The target is an SRPBCC family protein from Chloroflexota, possibly a single domain of it.

Target sequence: MQHLSESITINASPEAIWKLLTTPDLILQWFAGIDSVQASPDYPAVGSQISGSYKVLGVELRATQTVQEIQPNSAIHYTLEGLVTGTQRWQLSETNDGVRLSVSMDYNLSGGVLGKLAEPAVHQVNLNNAKQSLANIKAMAER

The starting design is a helical minibinder of 63 residues: SIFKKIVAVLVENVDDENLDEVIDNFLDRLEDAAEEEGVASPEELEEVKAYARRLVAERKARQ

Folding the sequences together gives this model.
């Protein structure tokens, strides 16, 4: 089980950041490394799905996220299915210096022996992509 | 190869303190998998090991 947790403080309203987090066309713009995004028509309702593909180690990985819990303008929690399995959580909290946006993931990489061999490198790429994605969201929200 | 790409990502991203251990652990796991599952030929395994030694040495020389 790999774990990552990253955060950034953004000088924008929770509503502005929330729109970036839950609009598929905007997700495609800020999500580092992503090649495509598809969302079910009811996204982001509980039970709805958003899927994407991204390249890691020259290989295209696909993940499907199912919304398990949502608190508008505050939090969205996903389960991950497919080649990547686990959970992903996004949370907004107000602070004296702005809105803190946090992302955390707990996951395993399927794919047998090759997946296990690749998992530490995939984790480094995911960590770097998370940091870059938070920076992209900040830049987009503060424009 | 995919194994060289894995090595390159690890060498570029892992902290100085953990670099040798992380690379050694990967190469040990790759060797075991090559023996048990045939994921790499003996020639490919040696190429990946040589590549890993080269990248680690290059990183240490930059510091």
């Amino acid at each position: 089980m790999q774990h990552l947790s990253e955060s950034i403080t953004i000088n924008a309203s929770p509503e502005a950041i929330w729109k970036l987090l839950t609009t598929p066309d905007l997700i495609l713009q800020w999500f580092a490394g992503i090649d495509s995004v598809q969302a079910s028509p009811d996204y982001p309702a509980v039970g709805s799905q958003i899927s994407g593909s991204y390249k890691v180690l020259g290989v295209e990985l696909r993940a499907t996220q199912t919304v398990q819990e949502i608190q508008p303008n505050s939090a969205i929690h996903y389960t991950l299915e497919g080649l990547v399995t686990g959970t992903q959580r996004w949370q907004l909290s107000e602070t004296n210096d702005g809105v803190r946006l946090s992302v955390s993931m707990d996951y395993n990489l399927s794919g047998g022996v090759l997946g296990k061999l690749a998992e530490p490198a995939v984790h480094q790429v995911n960590l770097n992509n998370a940091k870059q994605s938070l920076a992209n969201i900040k830049a987009m929200a503060e424009r | 190869s995919i194994f060289k790409k894995i090595v390159a990502v690890l060498v570029e991203n892992v902290d100085d303190e953990n670099l040798d251990e992380v690379i050694d652990n990967f190469l040990d796991r790759l060797e075991d998998a090559a023996e048990e599952e045939g994921v790499a030929s003996p020639e490919e395994l040696e190429e990946v090991k040589a590549y890993a030694r080269r990248l680690v040495a290059e990183r240490k020389a930059r510091q």

The site comprises a target loop carrying Leu57 and a largely hydrophobic helical stretch from Val113 to Asn128. All structures and binding outcomes here are computational predictions, not experimental measurements. Mutations are always in the binder, and each mutant is compared with the working design, the best so far.

## Mutant 1

Isoleucine 2 to leucine and phenylalanine 3 to methionine alter first-helix residues that lie against target Leu57 and Leu114, respectively. If both mutations were made, binding would be expected to suffer. Leu2 keeps its partner, but Met3 shifts to target Leu117. A flexible chain may replace the aromatic ring poorly.

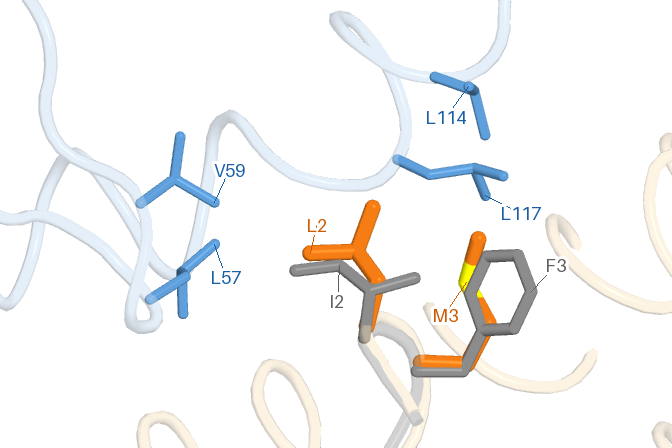
Isoleucine 2 to leucine and phenylalanine 3 to methionine near target Leu57, Leu114 and Leu117, with old side chains gray, new ones orange and target residues blue. These views use one predicted model apiece and draw its polar contacts as dashes; some don't hold up in repeat predictions, and the text doesn't count them.

## Mutant 2

Phenylalanine 3 to histidine, asparagine 13 to arginine and glutamate 37 to threonine change residues touching target Leu114, Gln124 and Val113, respectively. Asn13 also hydrogen-bonds to target Asn128. The combination is predicted to impair binding severely. The binder cannot be placed reliably, so the cause is uncertain.

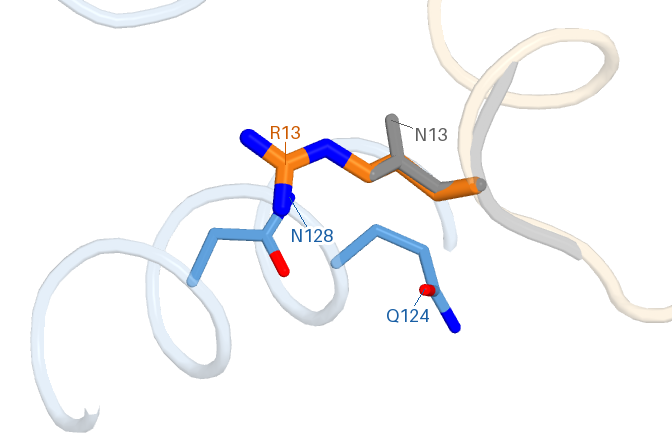
Asparagine 13 to arginine, overlaid on the earlier pose, near target Gln124 and Asn128.

## Mutant 3

Lysine 5 to valine shortens a residue resting on target Leu57, while asparagine 13 to glutamine lengthens the partner of target Asn128. The predicted effect on binding is negative. The pose becomes uncertain. Glutamine retains the amide, but its extra carbon might misalign the hydrogen bond.

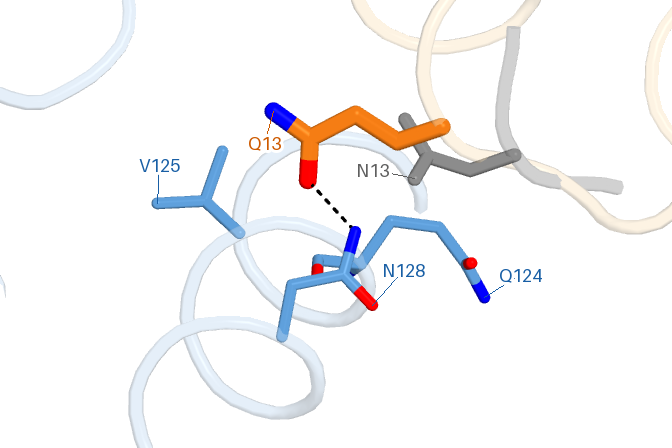
Asparagine 13 to glutamine near target Gln124, Val125 and Asn128.

## Mutant 4

Isoleucine 2 to proline, asparagine 13 to aspartate and leucine 30 to glutamate affect contacts with target Leu57, Asn128 and Leu117, respectively. With these mutations, predicted binding would be badly compromised. No dependable pose emerges. Burying second-helix Glu30, with its charge, against a leucine is one plausible cost.

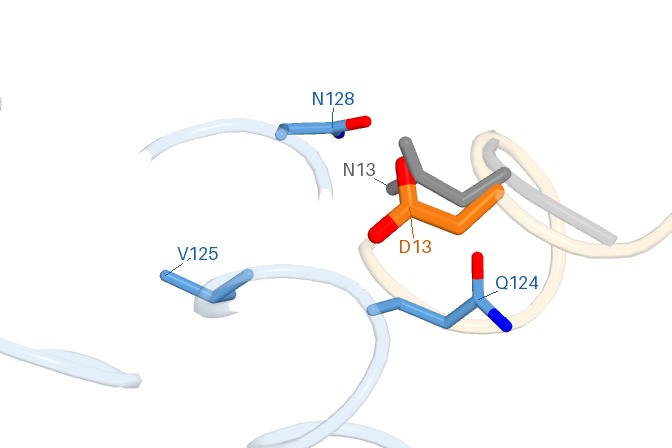
Asparagine 13 to aspartate, overlaid on the earlier pose, near target Gln124 and Asn128.

## Mutant 5

Isoleucine 6 to methionine, leucine 10 to valine and phenylalanine 26 to valine alter the central hydrophobic face, which covers target Leu57, Leu117, Ala118, Pro120 and Ala121. This is expected to weaken binding greatly. The placement is unreliable, though the smaller valines could leave gaps.

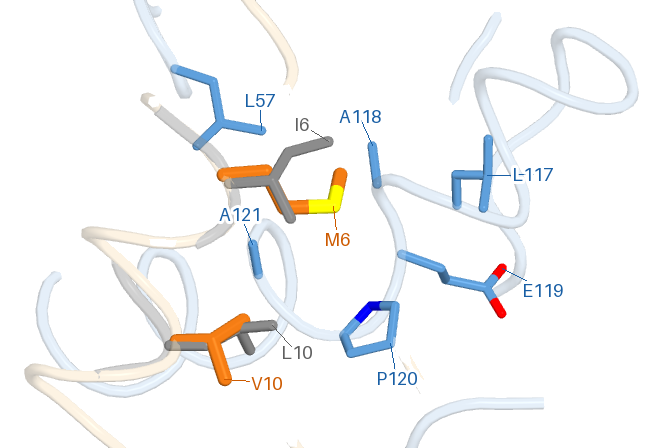
Isoleucine 6 to methionine and leucine 10 to valine, overlaid on the earlier pose, near target Ala118, Pro120 and Ala121.

## Mutant 6

Asparagine 13 to threonine changes the partner of target Asn128. Arginine 29 to isoleucine and alanine 33 to valine change second-helix residues that graze target Leu117. The predicted effect is strongly negative. No pose is trustworthy, but all the new residues branch near the backbone, which helices tend to disfavor.

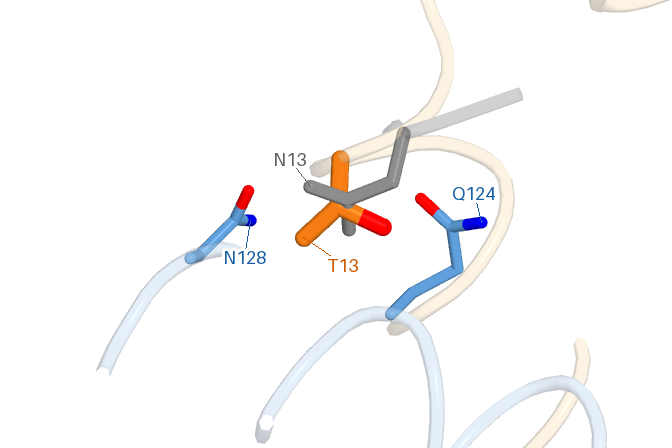
Asparagine 13 to threonine near target Gln124 and Asn128.

## Mutant 7

Lysine 5 to threonine, valine 9 to asparagine and asparagine 13 to tyrosine run along the first helix, facing target Leu57, Ala121, Val125 and Asn128. If these were made, binding would be expected to suffer greatly. The binder finds no clear position, and polar Asn9 may suit its hydrophobic surroundings poorly.

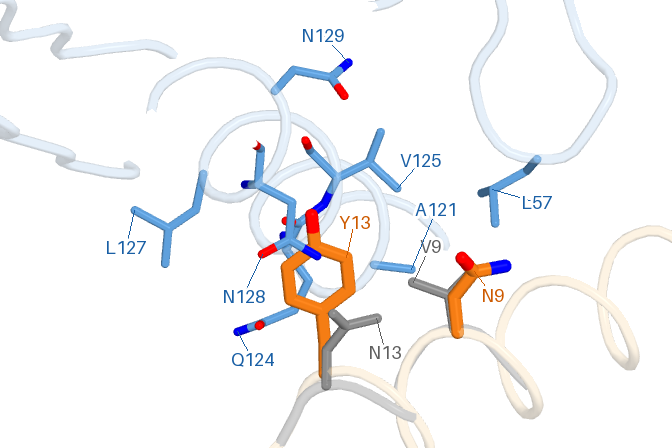
Valine 9 to asparagine and asparagine 13 to tyrosine, overlaid on the earlier pose, near target Leu57, Ala121 and Asn128.

## Mutant 8

Aspartate 16 to proline changes a second-helix residue with no lasting target contact, and phenylalanine 26 to tryptophan enlarges a ring lying on target Leu117. The pair is predicted to improve binding, and this mutant becomes the working design. Trp26 hydrogen-bonds to the backbone of Leu117, which phenylalanine cannot do. Pro16 makes no lasting contact but might stiffen the start of its helix, so either could contribute.

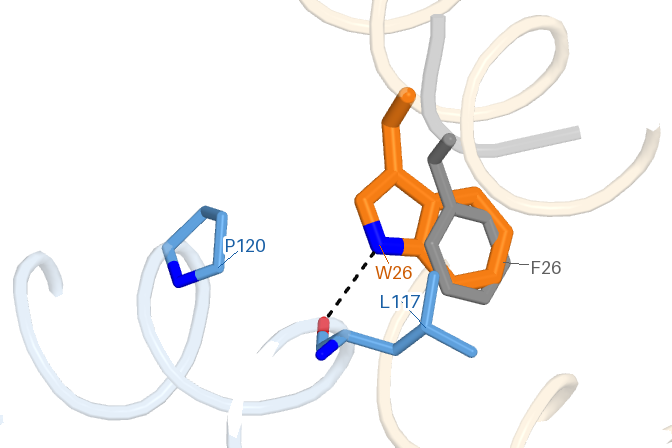
Phenylalanine 26 to tryptophan near target Leu117 and Pro120.

## Mutant 9

Isoleucine 6 to methionine and valine 9 to tryptophan alter residues that both touch target Ala121, and also Ala118 and Leu57, respectively. The predicted effect is sharply negative. The pose is unresolved, but tryptophan may be too bulky where the helices approach closely.

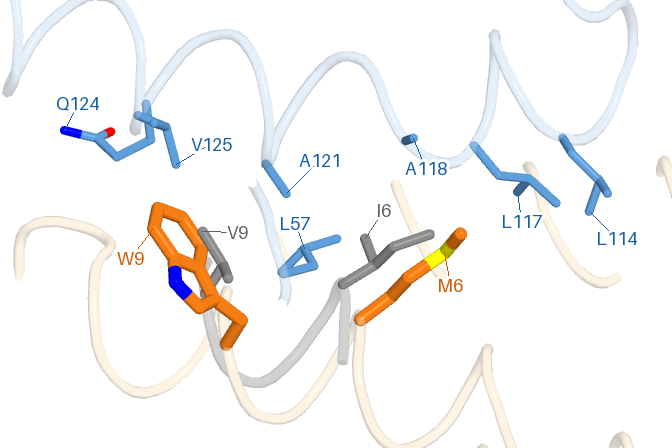
Isoleucine 6 to methionine and valine 9 to tryptophan near target Leu57, Ala118 and Ala121.

## Mutant 10

Arginine 53 to lysine changes a third-helix residue with no persistent target contact. If it were made, predicted binding would be essentially untouched. Lys53 keeps the charge and likewise stays clear of the target. The working design retains arginine.

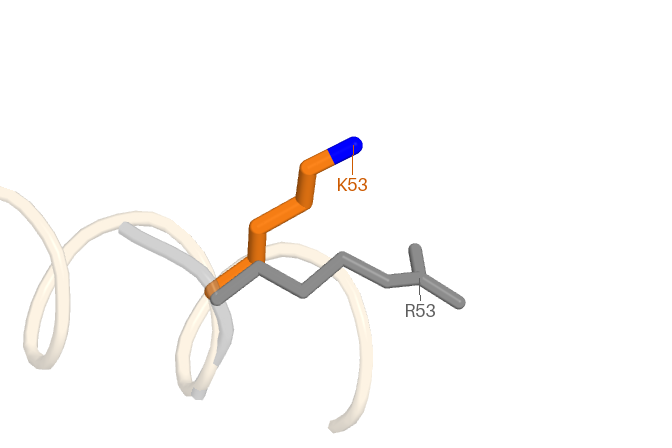
Arginine 53 to lysine, with no target residue close enough to draw.

## Mutant 11

Tryptophan 26 to tyrosine replaces the ring that hydrogen-bonds to the backbone of target Leu117. This is predicted to impair binding. Yet Tyr26 keeps that bond and nestles against target Leu117 and Pro120, while binder Ala33 gains contact with Leu117. The contacts do not explain the loss.

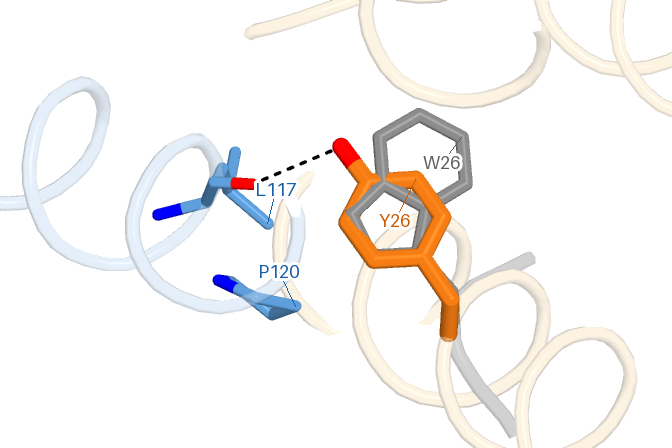
Tryptophan 26 to tyrosine near target Leu117 and Pro120.

## Mutant 12

Phenylalanine 3 to alanine removes the ring resting on target Leu114. The predicted effect is strongly negative. Ala3 makes no lasting contact, and this lone mutation suggests that the ring is an important hydrophobic anchor.

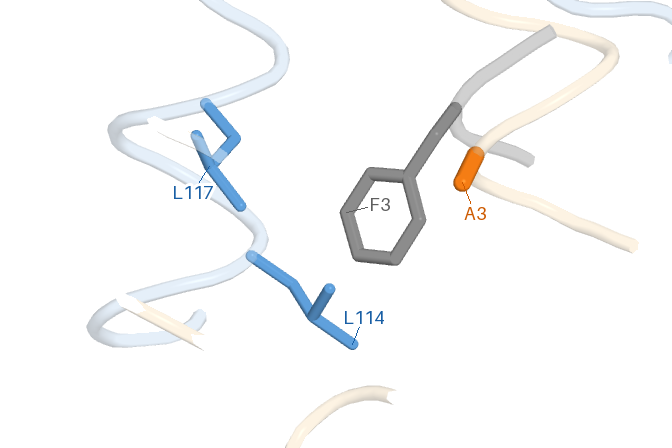
Phenylalanine 3 to alanine near target Leu114 and Leu117.

## Mutant 13

Valine 9 to tryptophan, leucine 10 to phenylalanine and arginine 29 to tyrosine introduce rings. Val9 touches target Leu57 and Ala121, Leu10 covers target Pro120 and Ala121, and Arg29 brushes target Leu117 and Pro120. With these mutations, modelled binding would be severely compromised. No reliable pose forms. Trp9, shared with mutant 9, is again a suspect.

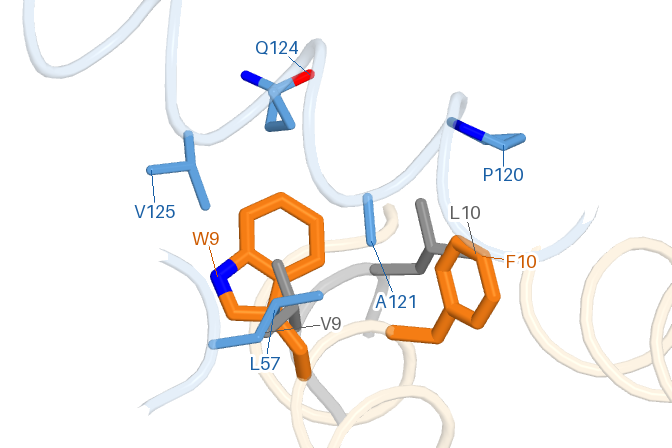
Valine 9 to tryptophan and leucine 10 to phenylalanine near target Leu57, Pro120 and Ala121.

## Mutant 14

Lysine 5 to arginine, leucine 10 to phenylalanine and arginine 29 to leucine change a light contact with target Leu57, the cover over target Pro120 and Ala121, and a glancing contact with target Leu117 and Pro120. Together they are expected to improve binding greatly, giving the new working design.

Arg5 lies along target Leu57 and hydrogen-bonds to its backbone, Phe10 extends to target Gln124, and Leu29 settles on target Leu117. Binder Ala33 also meets Leu117, and the backbone of binder Asn13 bonds to target Asn128. Broader hydrophobic coverage and added hydrogen bonds likely help, though no mutation can be credited alone.

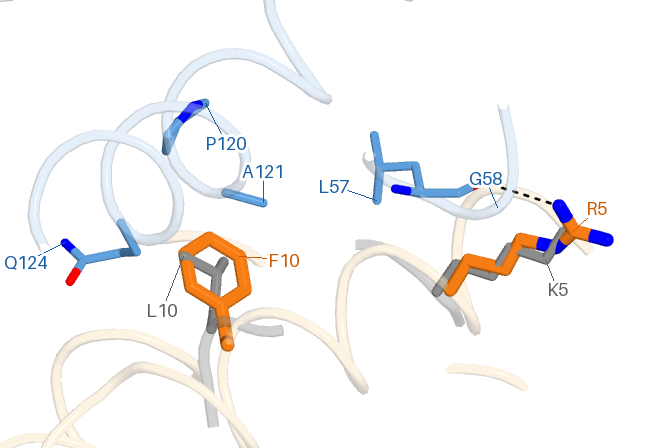
Lysine 5 to arginine and leucine 10 to phenylalanine near target Leu57, Pro120, Ala121 and Gln124.

## Mutant 15

Phenylalanine 10 to isoleucine and valine 14 to alanine shrink a helix residue and a loop residue that both touch target Gln124. The predicted effect is negative. Ala14 keeps that contact, but Ile10 reaches only target Pro120 and Ala121. Binder Ile6 gains target Leu117, while binder Ile2 loses target Leu57. Thinner coverage of Gln124 may be responsible.

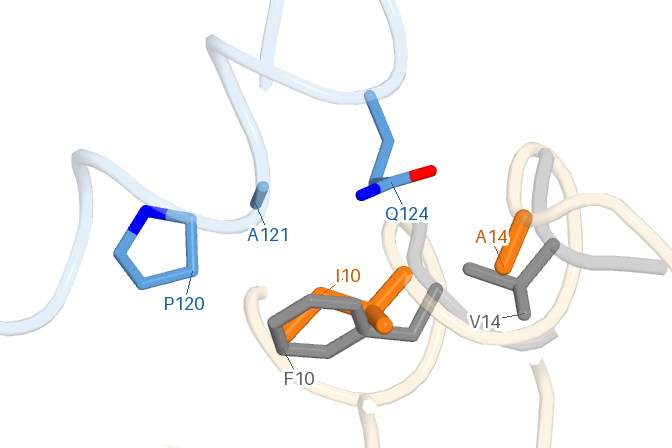
Phenylalanine 10 to isoleucine and valine 14 to alanine near target Pro120, Ala121 and Gln124.

## Mutant 16

Valine 14 to alanine trims the loop contact with target Gln124. Aspartate 15 to glutamate and glutamate 21 to arginine alter loop and second-helix residues without steady target contacts. If all were made, predicted binding would be compromised. Glu15 forms a salt bridge with target Lys131, but Ala14 only grazes Gln124, Arg21 stays uninvolved, and binder Ile2 loses target Leu57. An exposed salt bridge may not repay the lost packing.

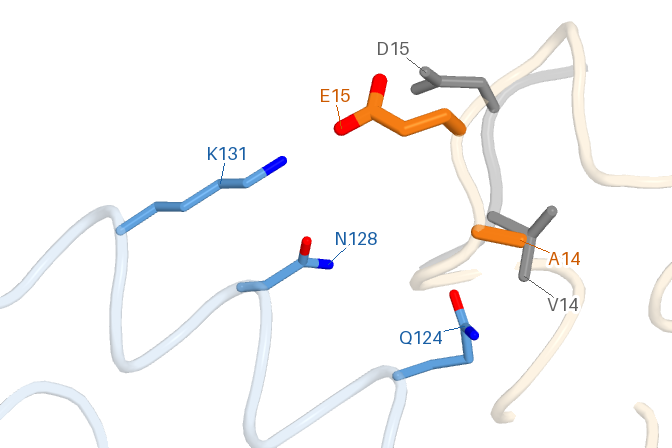
Valine 14 to alanine and aspartate 15 to glutamate near target Gln124 and Lys131.

## Mutant 17

Valine 22 to leucine lengthens a second-helix residue with no stable target contact. This mutation is predicted to improve binding and is carried forward. Leu22 just brushes target Gln124, which explains little. Leucine's stronger preference for helices might help hold the binder's shape.

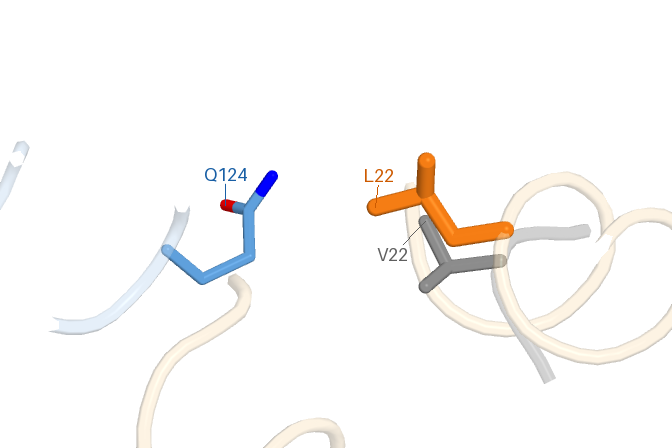
Valine 22 to leucine near target Gln124.

## What this target wants

Mutant 17 is the best design overall, with a confidently modelled interface and far better predicted binding than the start. It carries Arg5, Phe10, Pro16, Leu22, Trp26 and Leu29.

Final sequence: SIFKRIVAVFVENVDPENLDELIDNWLDLLEDAAEEEGVASPEELEEVKAYARRLVAERKARQ

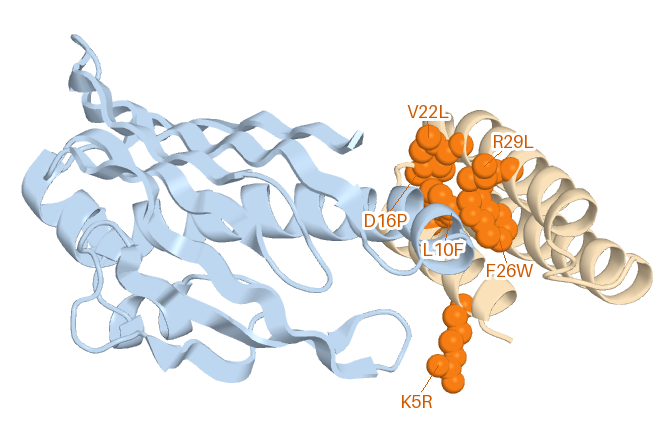
The final complex, with the target pale blue, the binder pale orange and side chains that differ from the start as orange spheres.

The predictions favor a fitted hydrophobic face. On the binder's first helix, that means Phe3 against target Leu114 and Leu117, compact Ile6 and Val9 between target Leu57 and the target helix, and Phe10 over target Pro120, Ala121 and Gln124, with Val14 alongside in the loop. On the second helix, Leu30 and Ala33 cover target Leu117, and leucine is preferred to valine at position 22. Binder Glu37 and Val39 meet target Val113.

Hydrogen bonds complete the modelled interface: Arg5 to the backbone of target Leu57, Trp26 to the backbone of target Leu117, and Asn13 to target Asn128. Every mutant replacing Asn13 fares worse, though each has other mutations too.

The predictions argue most directly against alanine at position 3 and tyrosine at 26. Evidence from combined mutations also discourages bulky or polar residues at 9, smaller ones at 10 and 14, and a negative charge at 30.